Scientist: How can a small helical binder grip a site that mixes charged side chains, many of them arginines, with proline-bearing loops? The site belongs to a Tyr recombinase domain-containing protein from Gymnopus androsaceus JB14.

The target: MDAAVSEKTNRRKLLYTAEFLDWAGEQGLHEEDVLPPSEATLCNYAALFAGKLAGGTTRAKLSAVKSWVQRRGLVWNGRDSLRNVLSGVERRAPSSSFREQRPPVKKEHLSILFDELDLSDACGLDRALAAASAGCFYSQLRGGEIFPPSADPNDYDSSSFPTVKDLRPPNKNGDRKLKLPKTKVSQSRGEEVIYSPQPGRTSPTRAWREHIRVNRLGPDDPLMAYREDNGELKVLTKPTFLKRCNAVWSKHNIPRMTGHCFRIGGTTHYLVIGIPPDVVKALGRWKSDAFLRYWRDLESLASIHLHLTFRLPNAHTARTLHTSSRPILPSFYHSVFHFTAKSDWPAQL

The starting 90-residue minibinder: MREDFDAVEKLAKEAGASPEFLRLWETMLNMIDYAALEGDREAEEFLERAARRMIRELKEFKRTGDEEEFDRRVERYYDYVVRRYEEFFR

The two are predicted to dock like this:
């Protein structure tokens, strides 16, 4: 009976498709960019595996994406260029120019920001920037989810970006949800992220509160709005945010970061402090296990595993994981470790 | 007015209050400010009273070292803030 083989193949295809979608999200691609994907997008994805995978594994990954696209009745754009790339990947003729290093933002980098920014009540821009940095880090945000495309609130579709009231009321444990608006091109049901109070002054729930207070924002104001000295509202954009962060960090000999570095940083942080991978995956809205490549530091987790005597039953109880009585099995750690490639991991923990 | 944010946190560090106290204090601040956002006209005055109460409790804790009594008093006041917050939104 071939049912077991068919089911194993279907699971593999689902995993490959989820990996593609996670990669696309990391590249800043939206739903319209992957349904259907362009041939250039497919080539860039296939080239990622040059020199890394044996046999026809890269072809199998692209075949899974093809099946996924065609099941939705969409055209497959993979033609001669993709065929050439796949042949080159299989012969191990890589182009090293397509790989980027993307170091994670660390909690210490946030602390440096909070030290250097003007977090008095006089600078609305720096309050917005501090809140955005903590917000992107602790909820693993993608760079486009909170930053409007223009500093003028009249120059963009305000319904596509969060307002103050989308930061939902705290529960009695201090957690807050942030509703991420649906876009006209998105078919998601409106995603939510969660903030919990965190130790120290980089706490996202505090940073959001101080930003809203200092900038005197009302419920319908953009979440990333700030007031200039003349009282005029402007909106913090991604380029302005990154330029200011990197200006601060360059003074401390910290490499330039992109918006993606905050998402990786939050993911890495939660893994390092012992949050279960399934919980980190749910919190970050990861579609595959590829994020586990950021879990390089099992050795630093060795001292933590004595505190990981339990397994969290579901994602919404993440802060209670320390009360579970069930130990985490060594085979779970070993299995996860085999997916964590070496060279892209943070150096310090 | 603004002394409430810095004074409570500074005193908490000086008194050796646990990270749990800081989490509860931040949560109280967020609850009071969210009620203000939703039209609670008493929220600013209540915030000032809450800050003064936490300063008194922290000063007593610093003086006595009695962590169990401090935790009990803070938790009781936290429960009061939560009840007031929930009643506003009923």
């Amino acid at each position: 009976m071939d049912a077991a083989v068919s089911e194993k193949t279907n699971r593999r295809k689902l995993l490959y498709t989820a990996e593609f979608l996670d990669w696309a999200g990391e590249q800043g691609l939206h739903e319209e960019d992957v349904l259907p994907p362009s041939e250039a997008t497919l080539c860039n994805y296939a080239a990622l595996f040059a020199g890394k995978l044996a046999g026809g594994t890269t072809r199998a990954k692209l075949s899974a994406v093809k099946s996924w696209v065609q099941r939705r009745g969409l055209v497959w754009n993979g033609r001669d260029s993709l065929r050439n790339v796949l042949s080159g990947v299989e012969r191990r003729a890589p182009s090293s120019s397509f790989r980027e290093q993307r170091p994670p933002v660390k909690k210490e980098h946030l602390s440096i920001l909070f030290d250097e920014l003007d977090l008095s009540d006089a600078c609305g821009l720096d309050r917005a920037l501090a809140a955005a940095s903590a917000g992107c880090f602790y909820s693993q945000l993608r760079g486009g989810e909170i930053f409007p495309p223009s500093a003028d609130p009249n120059d963009y579709d305000s319904s596509s970006f969060p307002t103050v009231k989308d930061l939902r009321p705290p529960n009695k444990n201090g957690d807050r949800k942030l509703k991420l608006p649906k876009t006209k091109v998105s078919q998601s049901r409106g995603e939510e992220v969660i903030y919990s109070p965190q130790p120290g002054r980089t706490s996202p729930t505090r940073a959001w509160r101080e930003h809203i207070r200092v900038n005197r924002l009302g419920p319908d104001d953009p979440l990333m709005a700030y007031r200039e000295d003349n009282g005029e509202l402007k909106v913090l954009t991604k380029p302005t945010f990154l330029k200011r962060c990197n200006a601060v960090w360059s003074k401390h000999n910290i490499p330039r970061m992109t918006g993606h570095c905050f998402r990786i940083g939050g993911t890495t942080h939660y893994l390092v402090i012992g949050i279960p991978p399934d919980v980190v995956k749910a919190l970050g809205r990861w579609k595959s296990d590829a994020f586990l490549r950021y879990w390089r530091d099992l050795e630093s987790l060795a001292s933590i595993h004595l505190h990981l005597t339990f397994r969290l039953p579901n994602a919404h109880t993440a802060r209670t994981l320390h009360t579970s009585s069930r130990p985490i099995l060594p085979s779970f750690y070993h299995s996860v470790f085999h997916f964590t490639a070496k060279s892209d991991w943070p150096a310090q923990l | 007015m603004r002394e409430d944010f810095d004074a409570v946190e500074k005193l908490a560090k000086e008194a050796g209050a646990s990270p749990e106290f800081l989490r509860l204090w931040e949560t109280m601040l967020n609850m009071i400010d969210y009620a203000a956002l939703e039209g609670d006209r008493e929220a600013e005055e209540f915030l000032e009273r809450a800050a003064r109460r936490m300063i008194r409790e922290l000063k007593e804790f610093k003086r006595t070292g009695d962590e169990e009594e401090f935790d009990r008093r803070v938790e009781r006041y936290y429960d009061y803030v939560v009840r007031r917050y929930e009643e506003f939104f009923r």

Colleague: Every structure and outcome here comes from prediction, not measurement. Each step is compared with the best design so far, the reference. Residues numbered above 90 are the target's, and the others we discuss are the binder's.

Scientist: Binder Phe5, in helix 1, rests against target Arg209. Should Phe5Tyr bind worse than the reference?

Colleague: Yes, it is predicted to be worse and is dropped. The variant has no reliable placement, so contacts cannot explain the cost of the added hydroxyl.

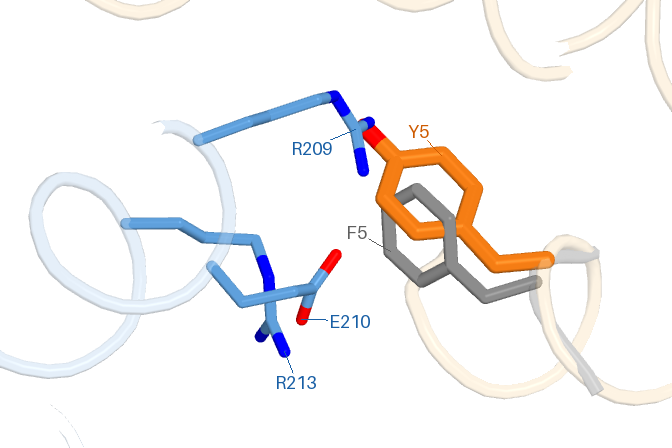
Phe5Tyr overlaid on the earlier pose, with the old side chain gray, the new one orange, and target Arg209, Glu210 and Arg213 blue. Here and below, any dashes link polar atoms that lie close in one sampled model; some don't hold up in repeat predictions, and the text doesn't count them.

Scientist: Asn30, in helix 2, also touches target Arg209. Is Asn30Asp likely to be harmful?

Colleague: No, the predicted benefit is large, and this becomes the reference. Asp30 forms salt bridges with target Arg176 and Arg209 and touches Pro170. The binder shifts, and its Glu26 trades hydrogen bonds for salt bridges to Arg206 and Arg209. Adding negative charge without adding bulk probably suits this arginine cluster.

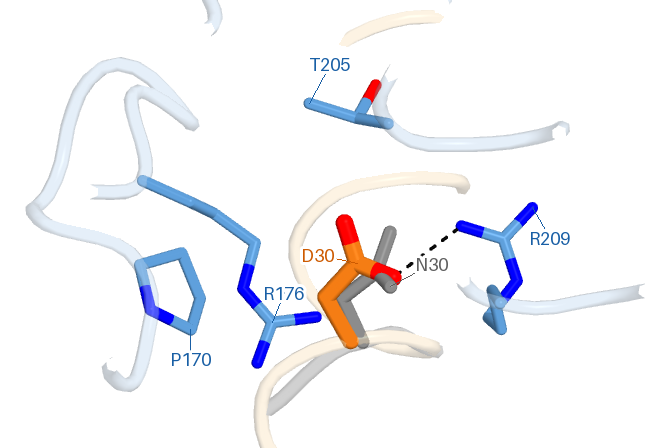
Asn30Asp, with the old binder overlaid on the new pose, near target Pro170, Arg176 and Arg209.

Scientist: Arg23 hydrogen-bonds to the backbone of target Asn173 and touches Pro197, His338 and Phe339. Asp30 bridges its arginines, and Asp33 lies against Arg209. Does combining Arg23Val, Asp30Glu and Asp33Lys hurt or help?

Colleague: It hurts badly in the prediction, leaving no convincing pose. Lysine may be repelled by Arg209, but no single edit can be blamed.

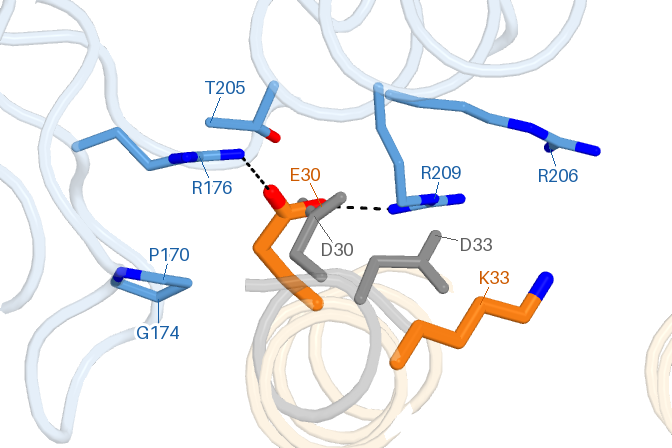
Asp30Glu and Asp33Lys near target Arg176, Arg206 and Arg209.

Scientist: Arg23 has those same partners, Glu26 pairs with target Arg206 and Arg209, and Leu37 nestles against Val164, Gly218 and Pro219. Are Arg23Trp, Glu26Asn and Leu37Tyr together harmful or helpful?

Colleague: Very harmful, apparently, and the binder cannot be modelled in place with confidence. Lost charge pairing or added bulk could be responsible. The reference stays.

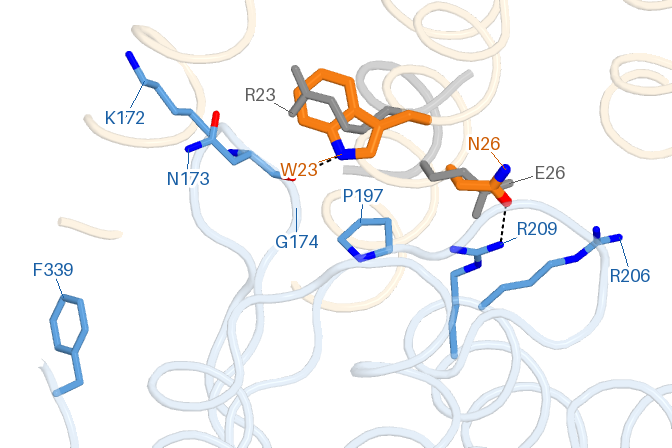
Arg23Trp and Glu26Asn near target Asn173, Pro197, Arg206 and Arg209.

Scientist: Tyr34 hydrogen-bonds to target Arg168 and lies against it and Pro169. With Tyr34Gly, would binding get stronger?

Colleague: No, it is expected to weaken greatly, with no dependable pose. Glycine removes the ring's packing surface and may also loosen helix 2.

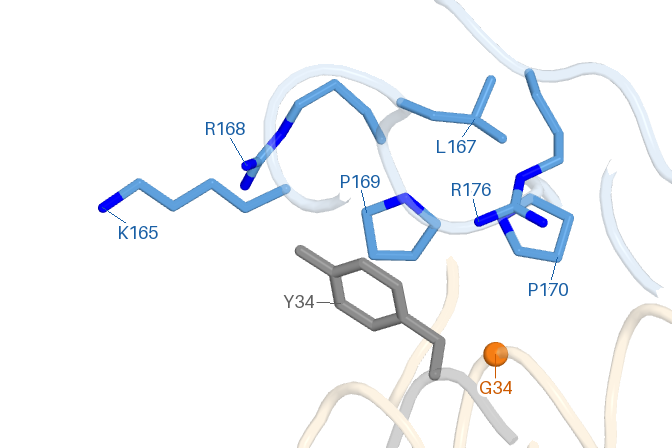
Tyr34Gly beside target Arg168, Pro169 and Pro170.

Scientist: Glu9 forms a salt bridge with target Arg206. True or false: with Glu9Val, the binder no longer binds as well as the reference.

Colleague: False; predicted binding is about the same. Val9 touches target Leu349, so a nonpolar contact may offset the lost bridge. Glu9 stays.

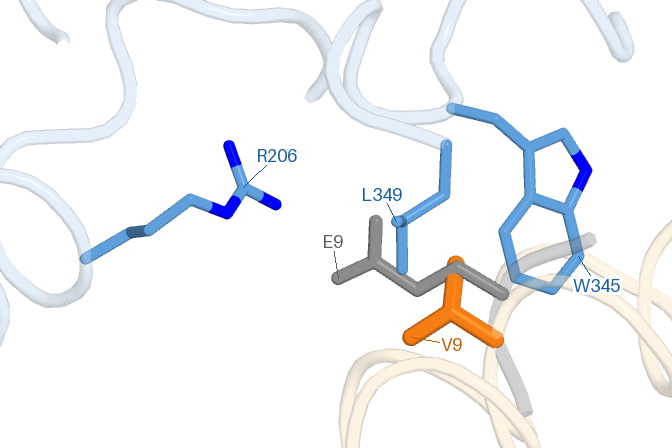
Glu9Val near target Arg206, Trp345 and Leu349.

Scientist: Glu9 pairs with target Arg206, Arg23 holds the Asn173 backbone, and Leu29 touches Arg209. Should a variant with Glu9Leu, Arg23Glu and Leu29Ile bind worse?

Colleague: Yes, far worse by prediction, with no trustworthy placement. Since position 9 tolerates valine, the charge reversal at 23 or the branching change at 29 seems more suspect, though neither is isolated.

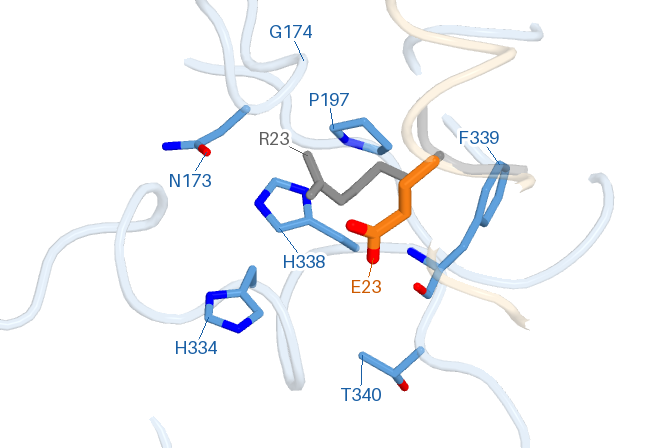
Arg23Glu overlaid on the earlier pose, near target Asn173, Pro197, His338 and Phe339.

Scientist: Leu29 meets target Arg209, Leu37 covers Val164, Gly218 and Pro219, and Tyr78 hydrogen-bonds to the Lys172 backbone. Are Leu29Ile, Leu37Thr and Tyr78Ile together likely to be harmful?

Colleague: Yes, the computed loss is large, so they are discarded. Ile29 still meets Arg209, but Thr37 keeps only Pro219, and Ile78 has no lasting contact. The pose shifts, and Asp30 loses its bridge to Arg176. These losses probably add up.

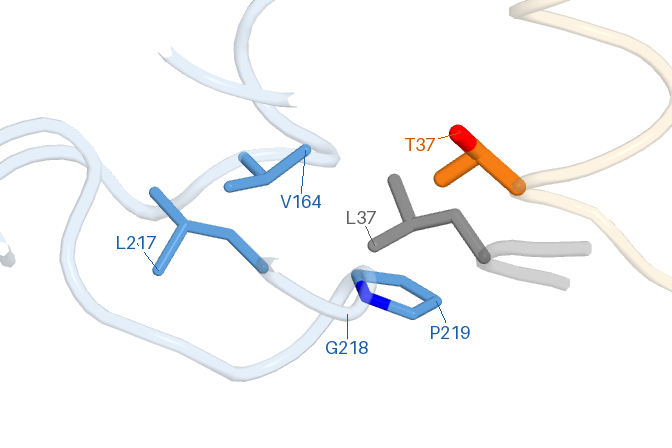
Leu37Thr beside target Val164, Gly218 and Pro219.

Scientist: Tyr85, in helix 4, has no consistent target contact in the reference. Say whether Tyr85Phe hurts or helps.

Colleague: It helps, the prediction says, and is carried forward. Phe85 settles against target Pro169 and Pro170, while the shifted binder gains a salt bridge from Asp79 to Lys172. Without its hydroxyl, the ring plausibly fits better against the nonpolar prolines.

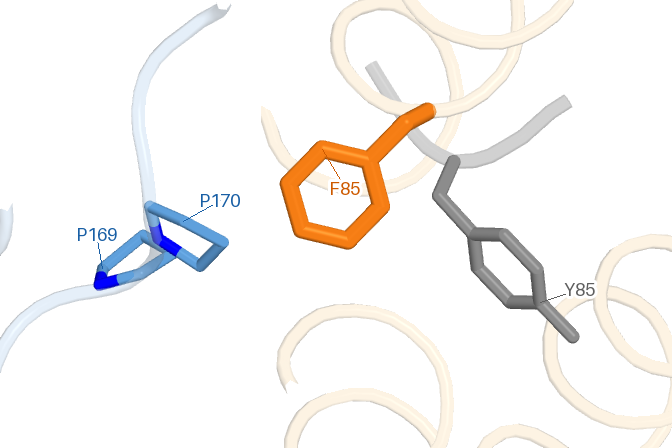
Tyr85Phe beside target Pro169 and Pro170.

Scientist: In this reference, Phe5 and Pro19 lack stable target contacts, and Tyr34 touches Pro169. Are Phe5Tyr, Pro19Leu and Tyr34Trp together harmful or helpful?

Colleague: Helpful, as modelled, and all three join the reference. Tyr5 lies against target Arg206 and Glu210 and hydrogen-bonds to Arg209 and Glu210. Leu19 meets Phe339, Asp344 and Trp345, while Trp34 covers Arg168 and Pro169. A shift also brings binder Ala12, Lys13 and Leu22 against Trp345. Broader packing may explain the gain, but the credit cannot be divided. Phe5Tyr alone is unfavorable in the starting design, so either its setting matters or the other edits outweigh it.

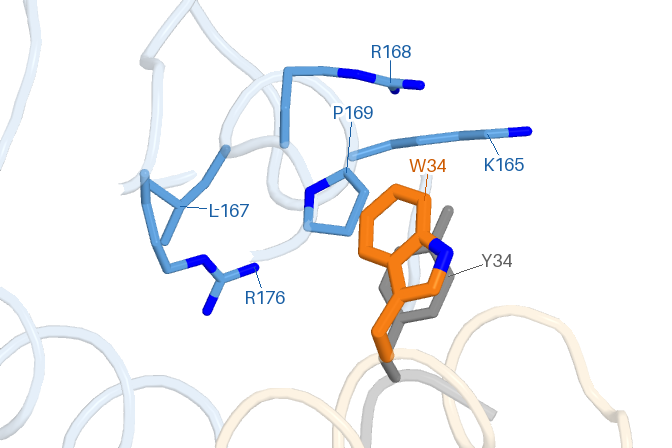
Tyr34Trp near target Arg168, Pro169 and Arg176.

Scientist: Lys13 now leans on target Trp345. If the binder carried Lys13Arg, would binding get stronger?

Colleague: No, it is expected to stay about the same, and Lys13 remains. Arg13 makes no persistent contact, suggesting that this particular touch on Trp345 is dispensable.

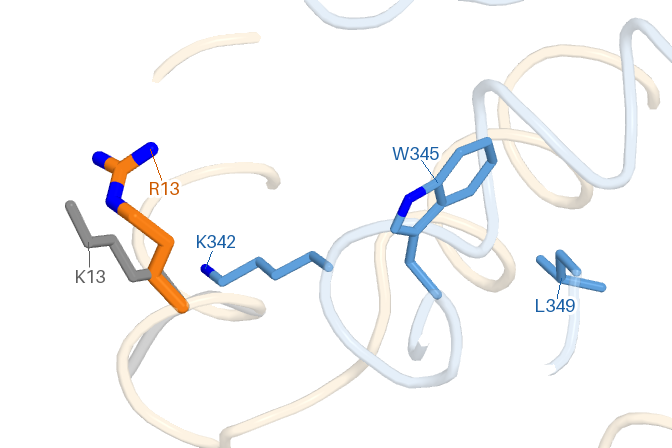
Lys13Arg near target Lys342, Trp345 and Leu349.

Scientist: Asp33 sits against target Arg209. True or false: with Asp33Leu, the binder no longer binds as well.

Colleague: True, it is predicted to bind less well. Leu33 still touches Arg209, and binder Arg2 gains a salt bridge to Asp121, but the shift separates Ala12 and Lys13 from Trp345, and Leu19 from Phe339. Aspartate, which stays, may offer useful charge near Arg209 even without a salt bridge.

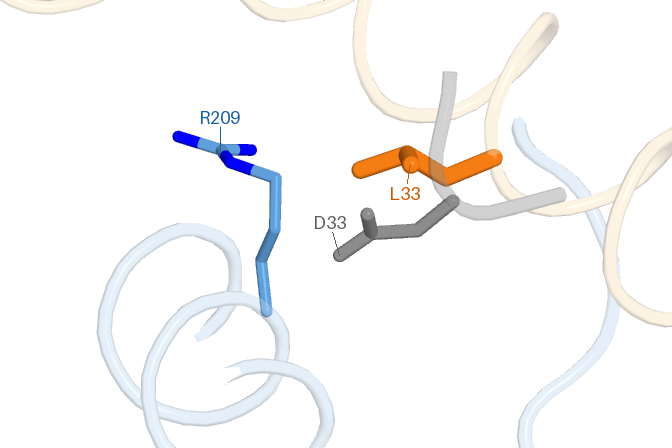
Asp33Leu beside target Arg209.

Scientist: Glu38 only grazes target Lys165. Should Glu38Met bind worse than the reference?

Colleague: No, about the same by prediction, and it is not adopted. Met38 just brushes Pro219, and Leu19 loses contact with Phe339. Position 38 seems too peripheral to matter much.

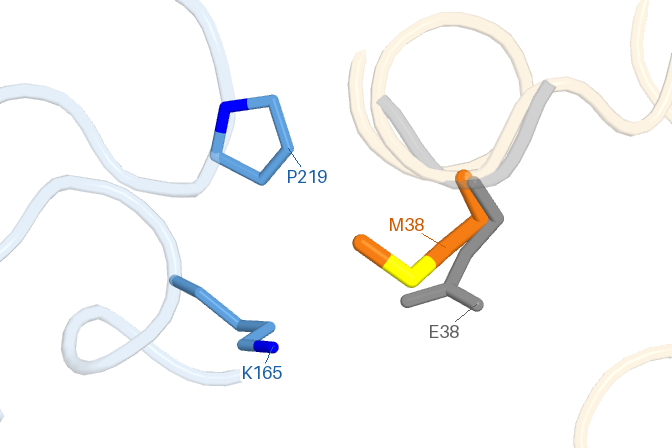
Glu38Met near target Lys165 and Pro219.

Scientist: Back to Asp33, against target Arg209. Is Asp33Tyr likely to be harmful?

Colleague: Yes, harm is predicted, so it is dropped. Tyr33 reaches Arg209 and Arg213, and binder Met31 and Phe89 gain contacts with the target's prolines. Yet the pose shifts, losing the same Trp345 and Phe339 contacts as with leucine. Both results suggest that a small acid fits here better than a larger neutral side chain.

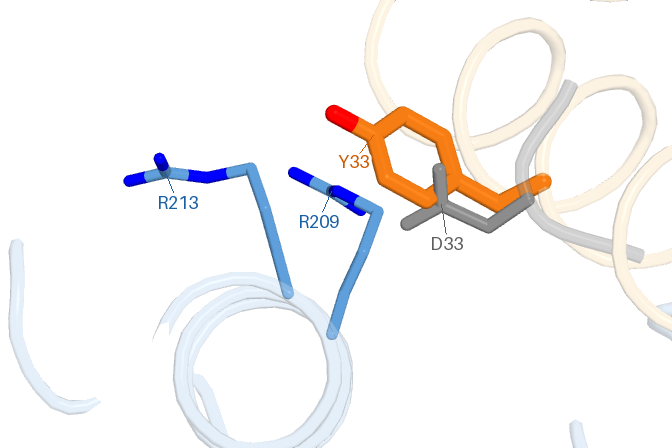
Asp33Tyr beside target Arg209 and Arg213.

Scientist: Glu20 makes only glancing contact with target Phe339. Does Glu20Asp hurt or help?

Colleague: Neither, as computed, so Glu20 stays. The shorter acid has no regular partner, and Leu19 again loses Phe339, apparently at little cost.

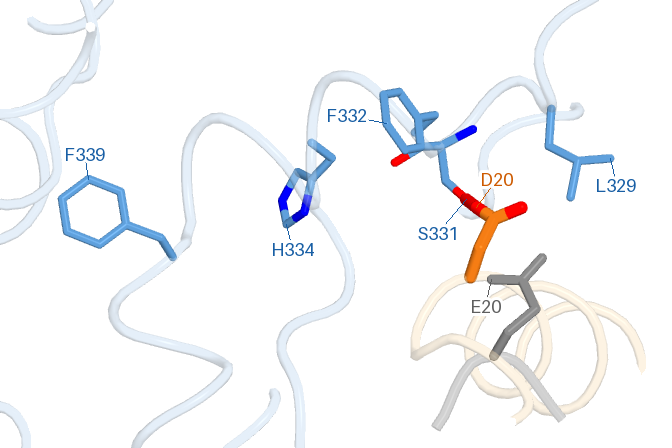
Glu20Asp with target Phe332, His334 and Phe339.

Scientist: Leu24 has no sustained contact with the target. Is Leu24Lys harmful or helpful?

Colleague: Harmful, according to the prediction. Lys24 makes no such contact either, but Phe85 leaves target Pro169 and Pro170, which Phe89 and Met31 touch instead. The effect looks indirect, perhaps because a charge disturbs packing between the binder's helices.

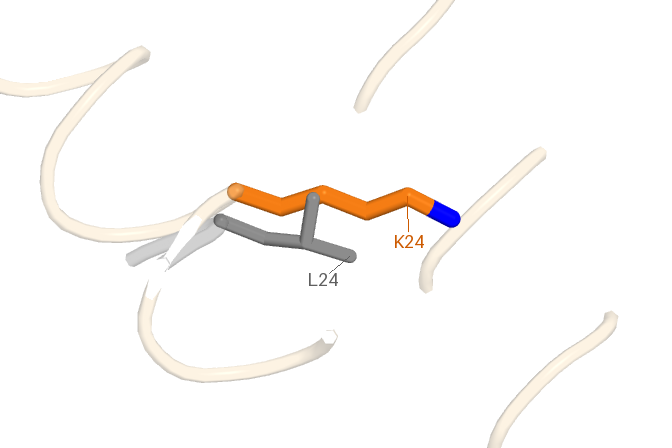
Leu24Lys, with no target residue close enough to be drawn.

Scientist: Which design comes out best overall?

Colleague: The one carrying Phe5Tyr, Pro19Leu, Asn30Asp, Tyr34Trp and Tyr85Phe. It is predicted to be far better than the start, with a confidently modelled interface.

Its sequence: MREDYDAVEKLAKEAGASLEFLRLWETMLDMIDWAALEGDREAEEFLERAARRMIRELKEFKRTGDEEEFDRRVERYYDYVVRRFEEFFR

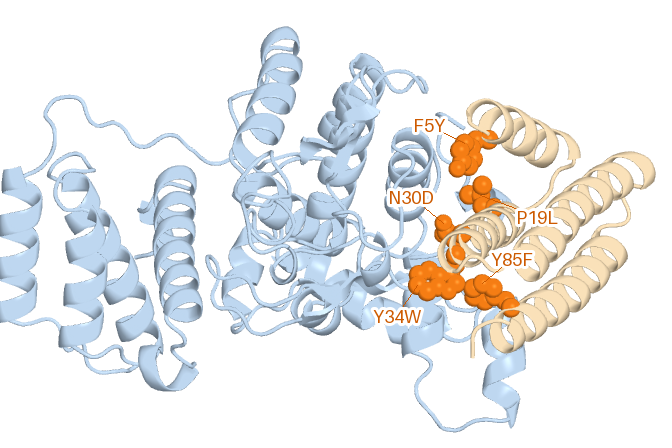
The whole final complex, with the target pale blue, the binder pale orange and the changed side chains as orange spheres.

Scientist: What does this target want from a binder?

Colleague: The predictions favor acids on helix 2 facing the target's arginines: Asp30 above all, bridging Arg176 and Arg209, with Glu26 and Asp33 alongside. They favor aromatic rings against the target's Arg168 to Pro170 loop, with tryptophan or tyrosine at 34 and phenylalanine over tyrosine at 85.

Grouped edits give less direct support for Leu19 near target Trp345, Leu37 against Val164 and Pro219, and Arg23 and Tyr78 donating hydrogen bonds to the target's backbone. Binder positions 9, 13, 20 and 38 tolerate the single edits tried. The predictions argue against glycine at 34, larger neutral residues at 33, and lysine at 24, even though that position lies off the interface.